# A helical minibinder against a Bacteroides Arm DNA-binding domain protein

A tryptophan on one of the target's helices is the landmark of this site, which runs from a hydrophobic helical surface across to strands and loops rich in lysine and arginine. The target is an Arm DNA-binding domain-containing protein from Bacteroides, and the binder is a three-helix miniprotein of 63 residues.

Target sequence: MEEQYFFNEVQARFHLRKPKANKPTNIYLVCRINGKQVKLSTGVKVYPEHWNEEKQEAYISCRLSELDNRNNTITNEKLTELKASFVEYKYYLCQHPNEMEQGVELLRKFIYKDTMVKKQETENAIHWLRNAIIADKNIGESTRADYIKQIKFFEIFLNETGRCPISFSDINLPLSLIHISEPTRLELEHLV

Starting binder: MNKYELFAAMAEYLIQLFSSFFDFDQDKVFDLLDEYEDADEKDKKKLEKEISKIILKNLKKLQ

Predicted starting complex, target first:
């Protein structure tokens, strides 16, 4: 069996977006799946000078301020969570080698399994996007109308998918088919 | 949180949300958000429009 080979060979590391910056920078989870580099945002940041590349974590030290140590602790907690999710992903693929071709899509599901659509934050972001498009004098009316349709399609998409945490069993079932089949184009075009 | 910090937080949230579905040029959006943080009010308004257009372009990938 090749389960031990895949488990040992596929590794993930954290990379800083701007490793020489003098302010906090984004951290990516990076690995190679099916011969291609995959780079996923972790949602956390770190000062590059606080980053321990060998240990793959932020420093915690009595020489740092209480605020810096608190921020670094929060960052490290997230990174630890993501490392565990990556290990779960590898175990899952070892037990389901027939799903290897879906490896990147599956990785996203394991890495973002606890990402919930936060209704208020999403509504605020959509409101800001709509207002930016309405106020933009440098786009034509047909382009503006197209962007408003795209925003409405996105609202329908989020509502119908219910972006809740997805269990492992949902990965193998018609949830992805639901994404493909709904909303219908007739519904979207009627709402314009 | 002021309105500029709120915009940046929402854009970063949308980057996280999109990353759960597909690849896109995250570095470009983060680079613009870095510029946004340091920009004056006039340039912040221009950057908001540019960032929003990139986000909207990526929404087409959900179709």
């Amino acid at each position: 069996m090749e389960e031990q080979y895949f488990f040992n060979e596929v590794q993930a590391r954290f990379h800083l977006r701007k490793p020489k910056a003098n302010k906090p920078t984004n951290i990516y989870l990076v690995c190679r799946i099916n011969g291609k580099q995959v780079k996923l945002s972790t949602g956390v940041k770190v000062y590059p000078e606080h980053w321990n590349e060998e240990k793959q974590e932020a420093y915690i030290s009595c020489r740092l301020s209480e605020l810096d140590n608190r921020n670094n602790t929060i960052t490290n907690e997230k990174l630890t969570e993501l490392k565990a999710s990556f290990v779960e992903y590898k175990y899952y693929l070892c037990q389901h080698p027939n799903e290897m071709e879906q490896g990147v899509e599956l990785l996203r599901k394991f890495i973002y399994k606890d990402t919930m659509v936060k209704k208020q934050e999403t509504e605020n972001a959509i409101h800001w996007l709509r207002n930016a498009i309405i106020a933009d004098k440098n786009i034509g009316e047909s382009t503006r109308a197209d962007y408003i349709k795209q925003i409405k399609f996105f609202e329908i998409f989020l509502n119908e998918t219910g972006r809740c945490p997805i269990s492992f069993s949902d990965i193998n079932l018609p949830l992805s088919l639901i994404h493909i089949s709904e909303p219908t184009r007739l519904e979207l075009e009627h709402l314009v | 949180m002021n309105k500029y910090e709120l915009f940046a937080a929402m854009a970063e949230y949308l980057i996280q949300l999109f990353s759960s579905f597909f690849d896109f040029d995250q570095d470009k959006v983060f680079d613009l958000l870095d510029e946004y943080e340091d920009a004056d009010e006039k340039d912040k308004k221009k950057l908001e429009k540019e960032i929003s257009k990139i986000i909207l372009k990526n929404l087409k990938k959900l179709q």

All structures here are computed, and each effect on binding is a judgment drawn from those models, not a measurement. Mutations are always in the binder, and each trial is compared with the working design, the best one so far.

## Helix 1 and the target's Lys45

With E12F+D31E, predicted affinity falls steeply. The binder's Glu12 forms a salt bridge with target Lys45, and its Asp31 pairs with target Arg17 and Lys18. The variant has no reliable pose, but Phe12, which gives up the charge, is the likelier culprit.

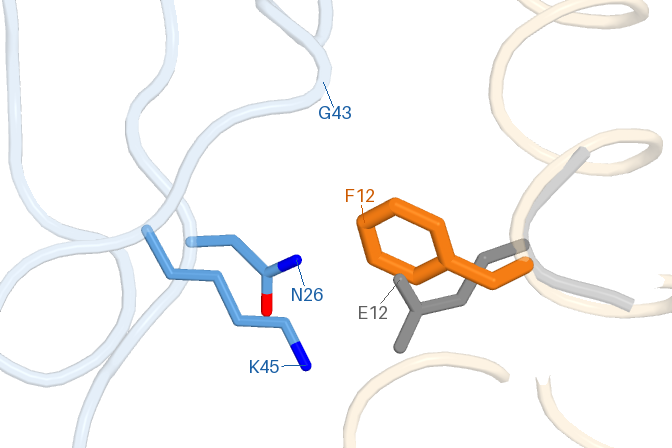
E12F laid onto the earlier pose near target Asn26, Gly43 and Lys45, with the old side chain gray, the new one orange and target residues blue. Each close-up shows one of several predicted models, with close polar atoms joined by dashes; the text follows the consensus of the predictions, so the two can differ.

Grafting on E12K greatly loosens the predicted grip. Again the binder cannot be placed confidently. This mutation comes alone, so position 12 matters in itself, presumably because target Lys45 needs an acidic partner.

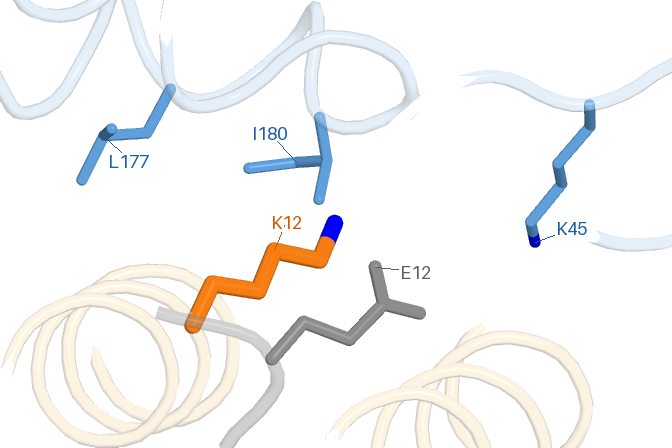
E12K with target Lys45, Leu177 and Ile180.

## The helix ends and the strand face

The computed affinity call on F21N+F22S+I55F is down. Beforehand, binder Phe21 rests against target Phe157 and Arg163, Phe22 grazes target Arg108, and Ile55 meets target Leu129. Lost hydrophobic surface or crowding at position 55 could be responsible; without a dependable pose, neither can be singled out.

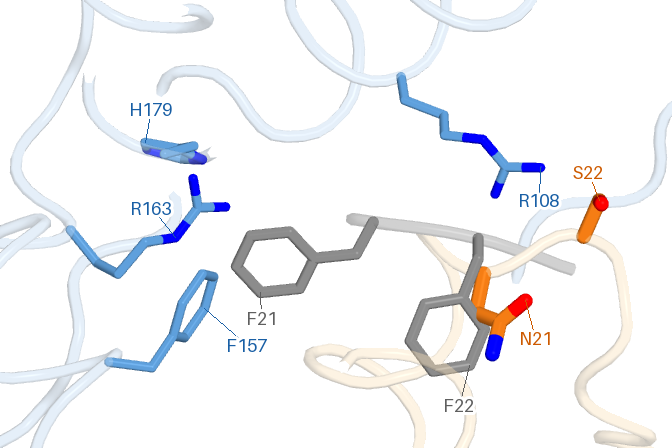
F21N+F22S laid onto the earlier pose near target Arg108, Phe157 and Arg163.

F22I+F30Y is predicted to be binding-neutral and is not kept. Binder Ile22 stays as peripheral as the phenylalanine. Tyr30 retains the packing on target Arg17, Asn26 and Tyr28 and adds a hydrogen bond to target Ser41, while other polar contacts lapse.

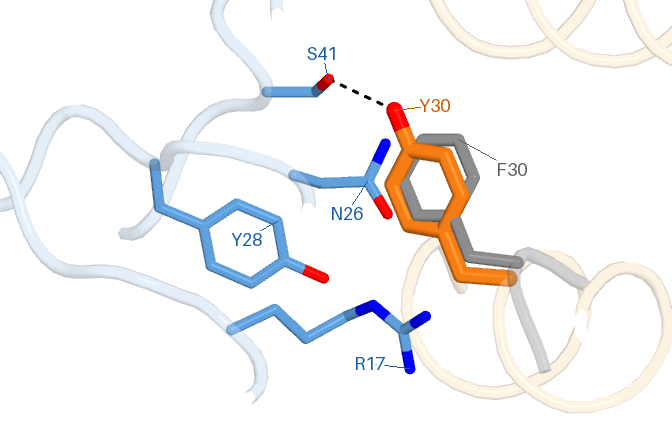
F30Y with target Arg17, Asn26, Tyr28 and Ser41.

If K60L+Q63V is made, the binder is expected to bind about equally well. Its Leu60 gives up the lysine's contacts with target Asp146 and Gln150, while Val63 takes over the packing on target Phe153. The salt bridge to Asp146 looks dispensable.

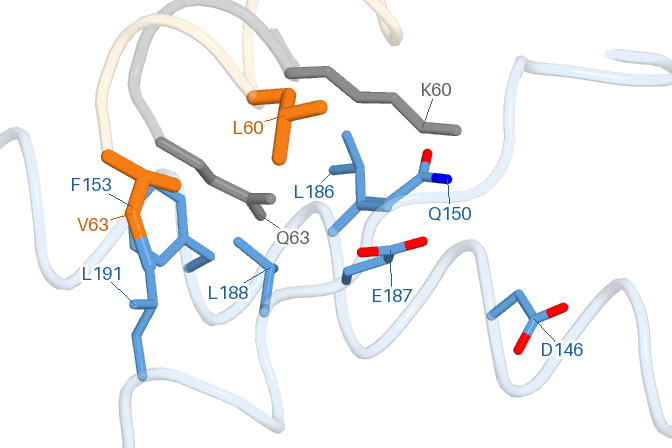
K60L+Q63V with target Asp146, Gln150 and Phe153.

For D23S, predicted affinity stays level. The binder trades a salt bridge to target Arg108 for a hydrogen bond, so a neutral polar group seems sufficient here. The starting sequence remains the working design.

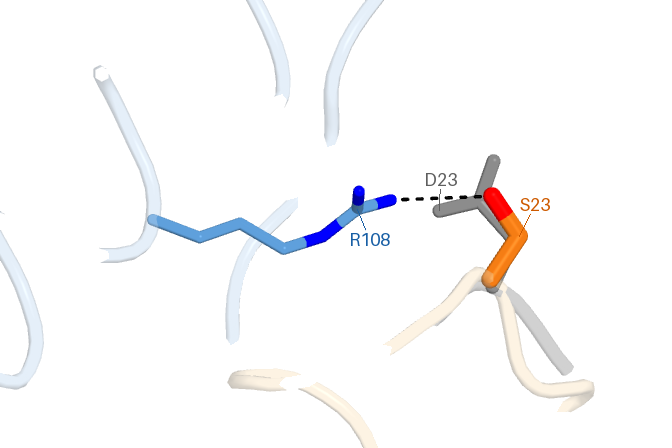
D23S by target Arg108, with the old binder laid onto the new pose.

## Around the target's Trp128 and Leu129

Introducing M10N improves the modelled grip, and it is carried forward. Binder Met10 lies against target Asn124 and Trp128, whereas Asn10 lies against Ala125 and Trp128. A shorter side chain may let the helices settle together, though the contacts do not really explain the gain.

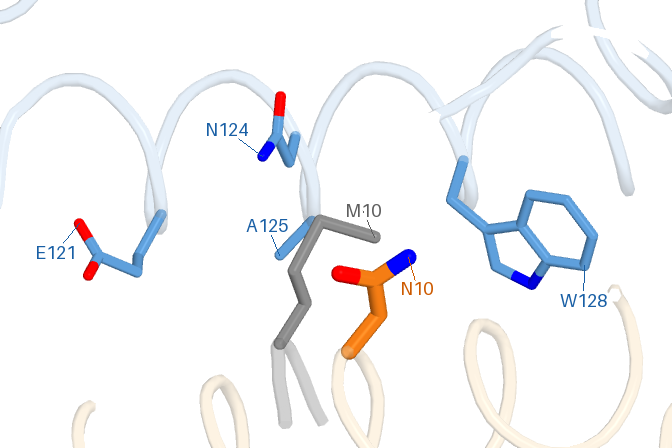
M10N with target Asn124, Ala125 and Trp128.

The predicted affinity of F30Y+K49A+L56V goes up, and all three join the working design. Binder Tyr30 again hydrogen-bonds to target Ser41, and position 49 remains marginal. Val56 keeps the leucine's contacts with target Leu129, Ile133 and Tyr147 and adds Ile151, while binder Lys53 and Lys57 come to rest on Tyr147. That suggests closer seating of helix 3, but the credit cannot yet be divided.

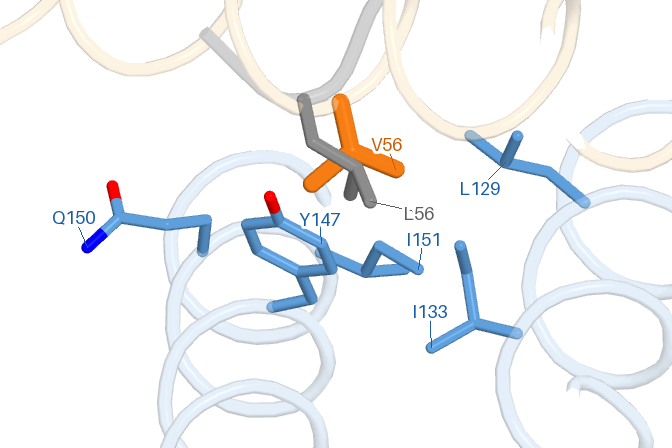
L56V with target Leu129, Ile133, Tyr147 and Ile151.

## Aromatic and charged contacts across the helices

F21K+E37R is a large predicted loss for binding. No trustworthy pose emerges. Binder Phe21 had packed against target Phe157, Leu158 and Arg163, a poor setting for lysine, and Arg37 puts a positive charge where glutamate had paired with target Lys23. Either could do the damage.

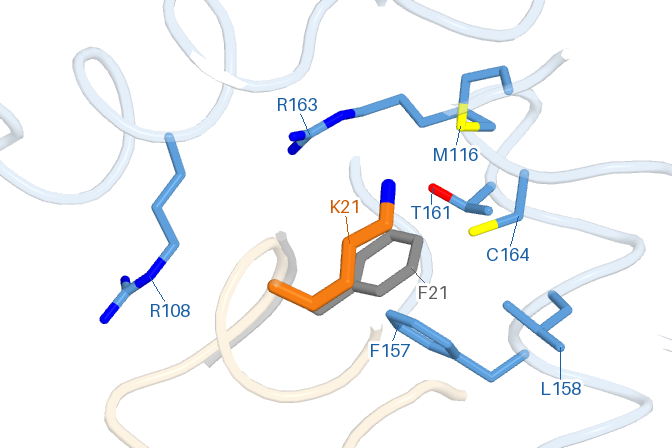
F21K laid onto the earlier pose near target Phe157, Leu158 and Arg163.

With Y13N+D34T+K53D, the binder is expected to bind far worse. Its Tyr13 had packed along target Lys118, Glu121 and Thr122, hydrogen-bonding to Thr122 and the Lys118 backbone; Asn13 hardly reaches the surface. Thr34 forfeits salt bridges to target Arg17 and Lys23, and Asp53 trades the one to target Asp136 for a hydrogen bond to Tyr147. The blame may well be shared.

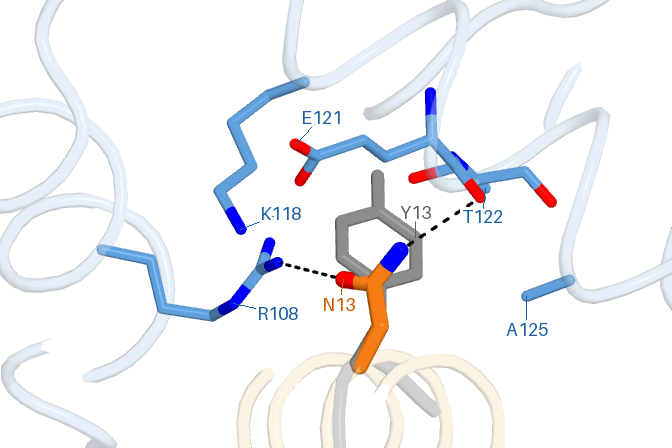
Y13N near target Lys118, Glu121 and Thr122, with the old binder laid onto the new pose.

## Helix 3 and the neighboring aromatics

For the reversion V56L, computed affinity falls. Leucine touches the same target residues as valine, but binder Lys57 loses target Tyr147 and binder Leu59 loses target Ile151. This isolates a preference for valine, probably because the larger side chain props helix 3 away.

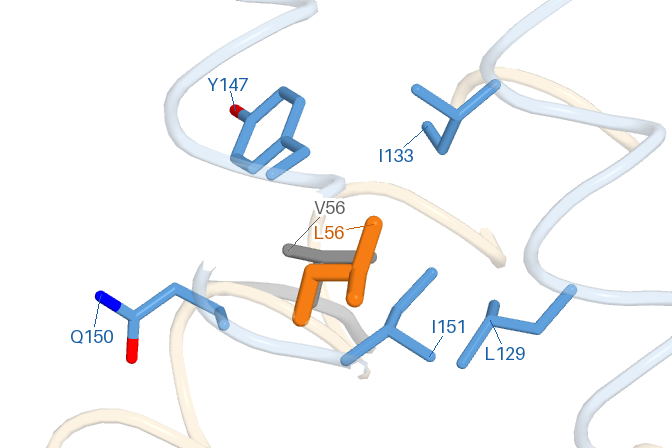
V56L with target Leu129, Ile133, Tyr147 and Ile151.

Adding E48Q+S52A tightens the predicted grip, and both are kept. Binder position 48 has no lasting target contact either way, and Ala52, like the serine, only brushes target Leu129, Ala132 and Ile133. The contacts offer no explanation, although alanine's helix propensity could help.

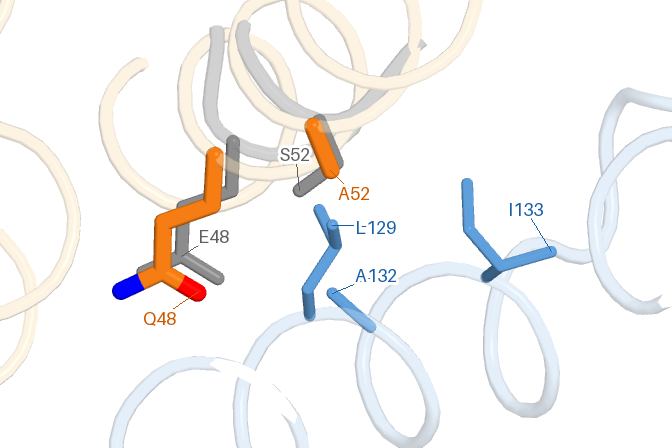
E48Q+S52A with target Leu129, Ala132 and Ile133.

The affinity prediction for F7Y+Y30F is flat, so the working design stands. Either ring at binder position 7 packs on target Trp128. Phe30 loses target Ser41 but keeps Arg17, Asn26 and Tyr28, suggesting that the hydroxyl contributes little.

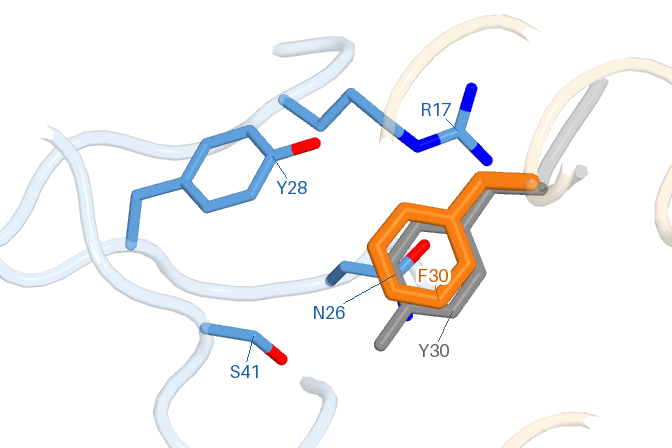
Y30F with target Arg17, Asn26, Tyr28 and Ser41.

Q26R+V56I is a heavy loss for modelled binding. Binder Arg26 keeps the glutamine's hydrogen bond to the target's Lys39 backbone but loses Ser41 and Tyr28. Ile56 additionally touches target Gln150, while binder Tyr13 and Leu14 shed some packing. Extra bulk at 56 would fit the leucine result, but a positive charge near target Lys39 is also suspect.

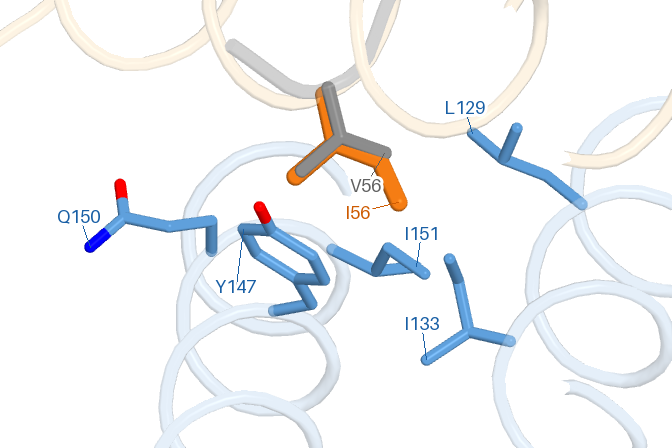
V56I with target Leu129, Ile133, Tyr147, Gln150 and Ile151.

## The target's strand edge and basic loop

If Q16L+S19Q is made, the binder is predicted to bind better, and the pair is carried forward. Its Leu16 exchanges hydrogen bonds to the target backbone for packing on Ser41, Gly43 and Tyr112. Gln19 reaches farther than serine, packing on target Leu40 and hydrogen-bonding to Ser41, Tyr112 and the Lys39 backbone. The two seem complementary, with glutamine taking up the polar role that leucine abandons.

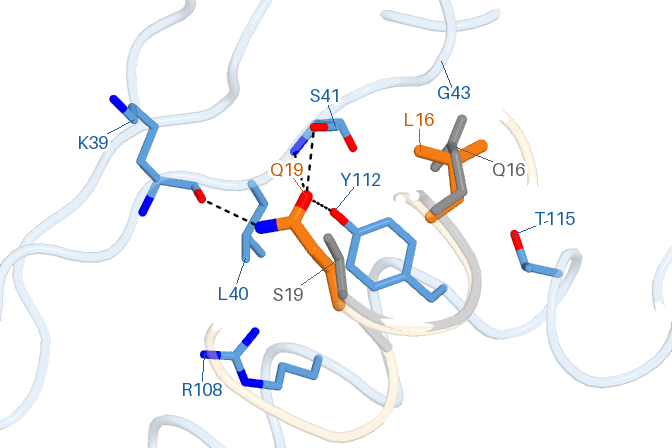
Q16L+S19Q with target Lys39, Leu40, Ser41, Gly43 and Tyr112.

For D34F+K60A, predicted affinity drops sharply. Binder Phe34 replaces salt bridges to target Arg17 and Lys23 with packing along that loop, and Ala60 scarcely reaches target Gln150. The pose shifts, and binder Glu12 loses target Lys45. Since position 60 tolerated leucine earlier, removing Asp34 is the more probable cause.

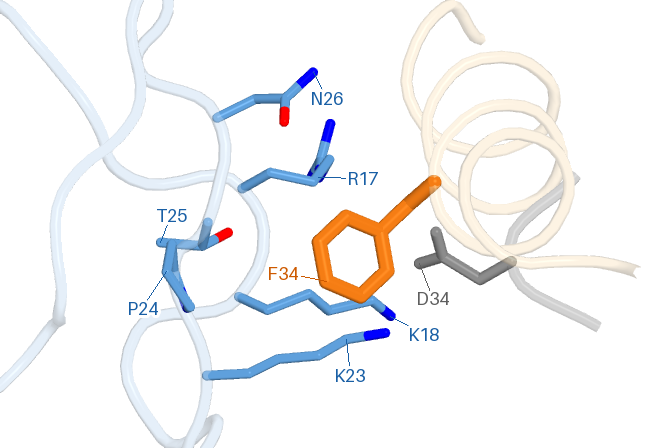
D34F with target Arg17, Lys18, Lys23 and Thr25.

## What this target wants

The best design carries M10N+Q16L+S19Q+F30Y+E48Q+K49A+S52A+L56V. It is predicted to bind far better than the start, with a confidently modelled interface.

Final binder: MNKYELFAANAEYLILLFQSFFDFDQDKVYDLLDEYEDADEKDKKKLQAEIAKIIVKNLKKLQ

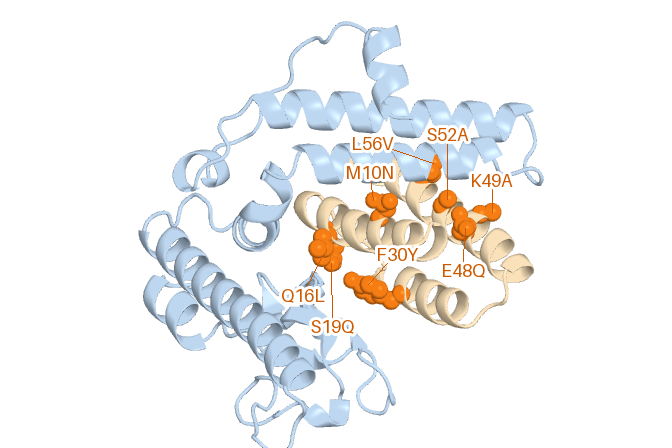
The final complex, with the target pale blue, the binder pale orange and side chains that differ from the start as orange spheres.

The predictions favor acids facing the target's basic residues: most clearly binder Glu12 at Lys45, and probably Asp31, Asp34 and Glu37 along Arg17, Lys18 and Lys23. They favor aromatics at binder positions 13, 21 and 30, against target Thr122, Phe157 and Tyr28 respectively, though that evidence comes from combined mutations. Binder Leu14, Leu17, Phe18, Ile55, Leu59 and Leu62 cover the hydrophobic helical face in the model, but none is tested alone.

Smaller side chains are preferred at binder position 10, asparagine beside target Trp128, and at 56, valine among target Leu129, Ile133, Tyr147 and Ile151. Near target Ser41, the predictions favor binder Leu16 together with Gln19, with Gln26 retained. What they discourage is losing the acid at 12 and enlarging 56, and, less certainly, making 21 polar, shrinking 13, neutralizing 34 or pointing arginine at the target's lysines.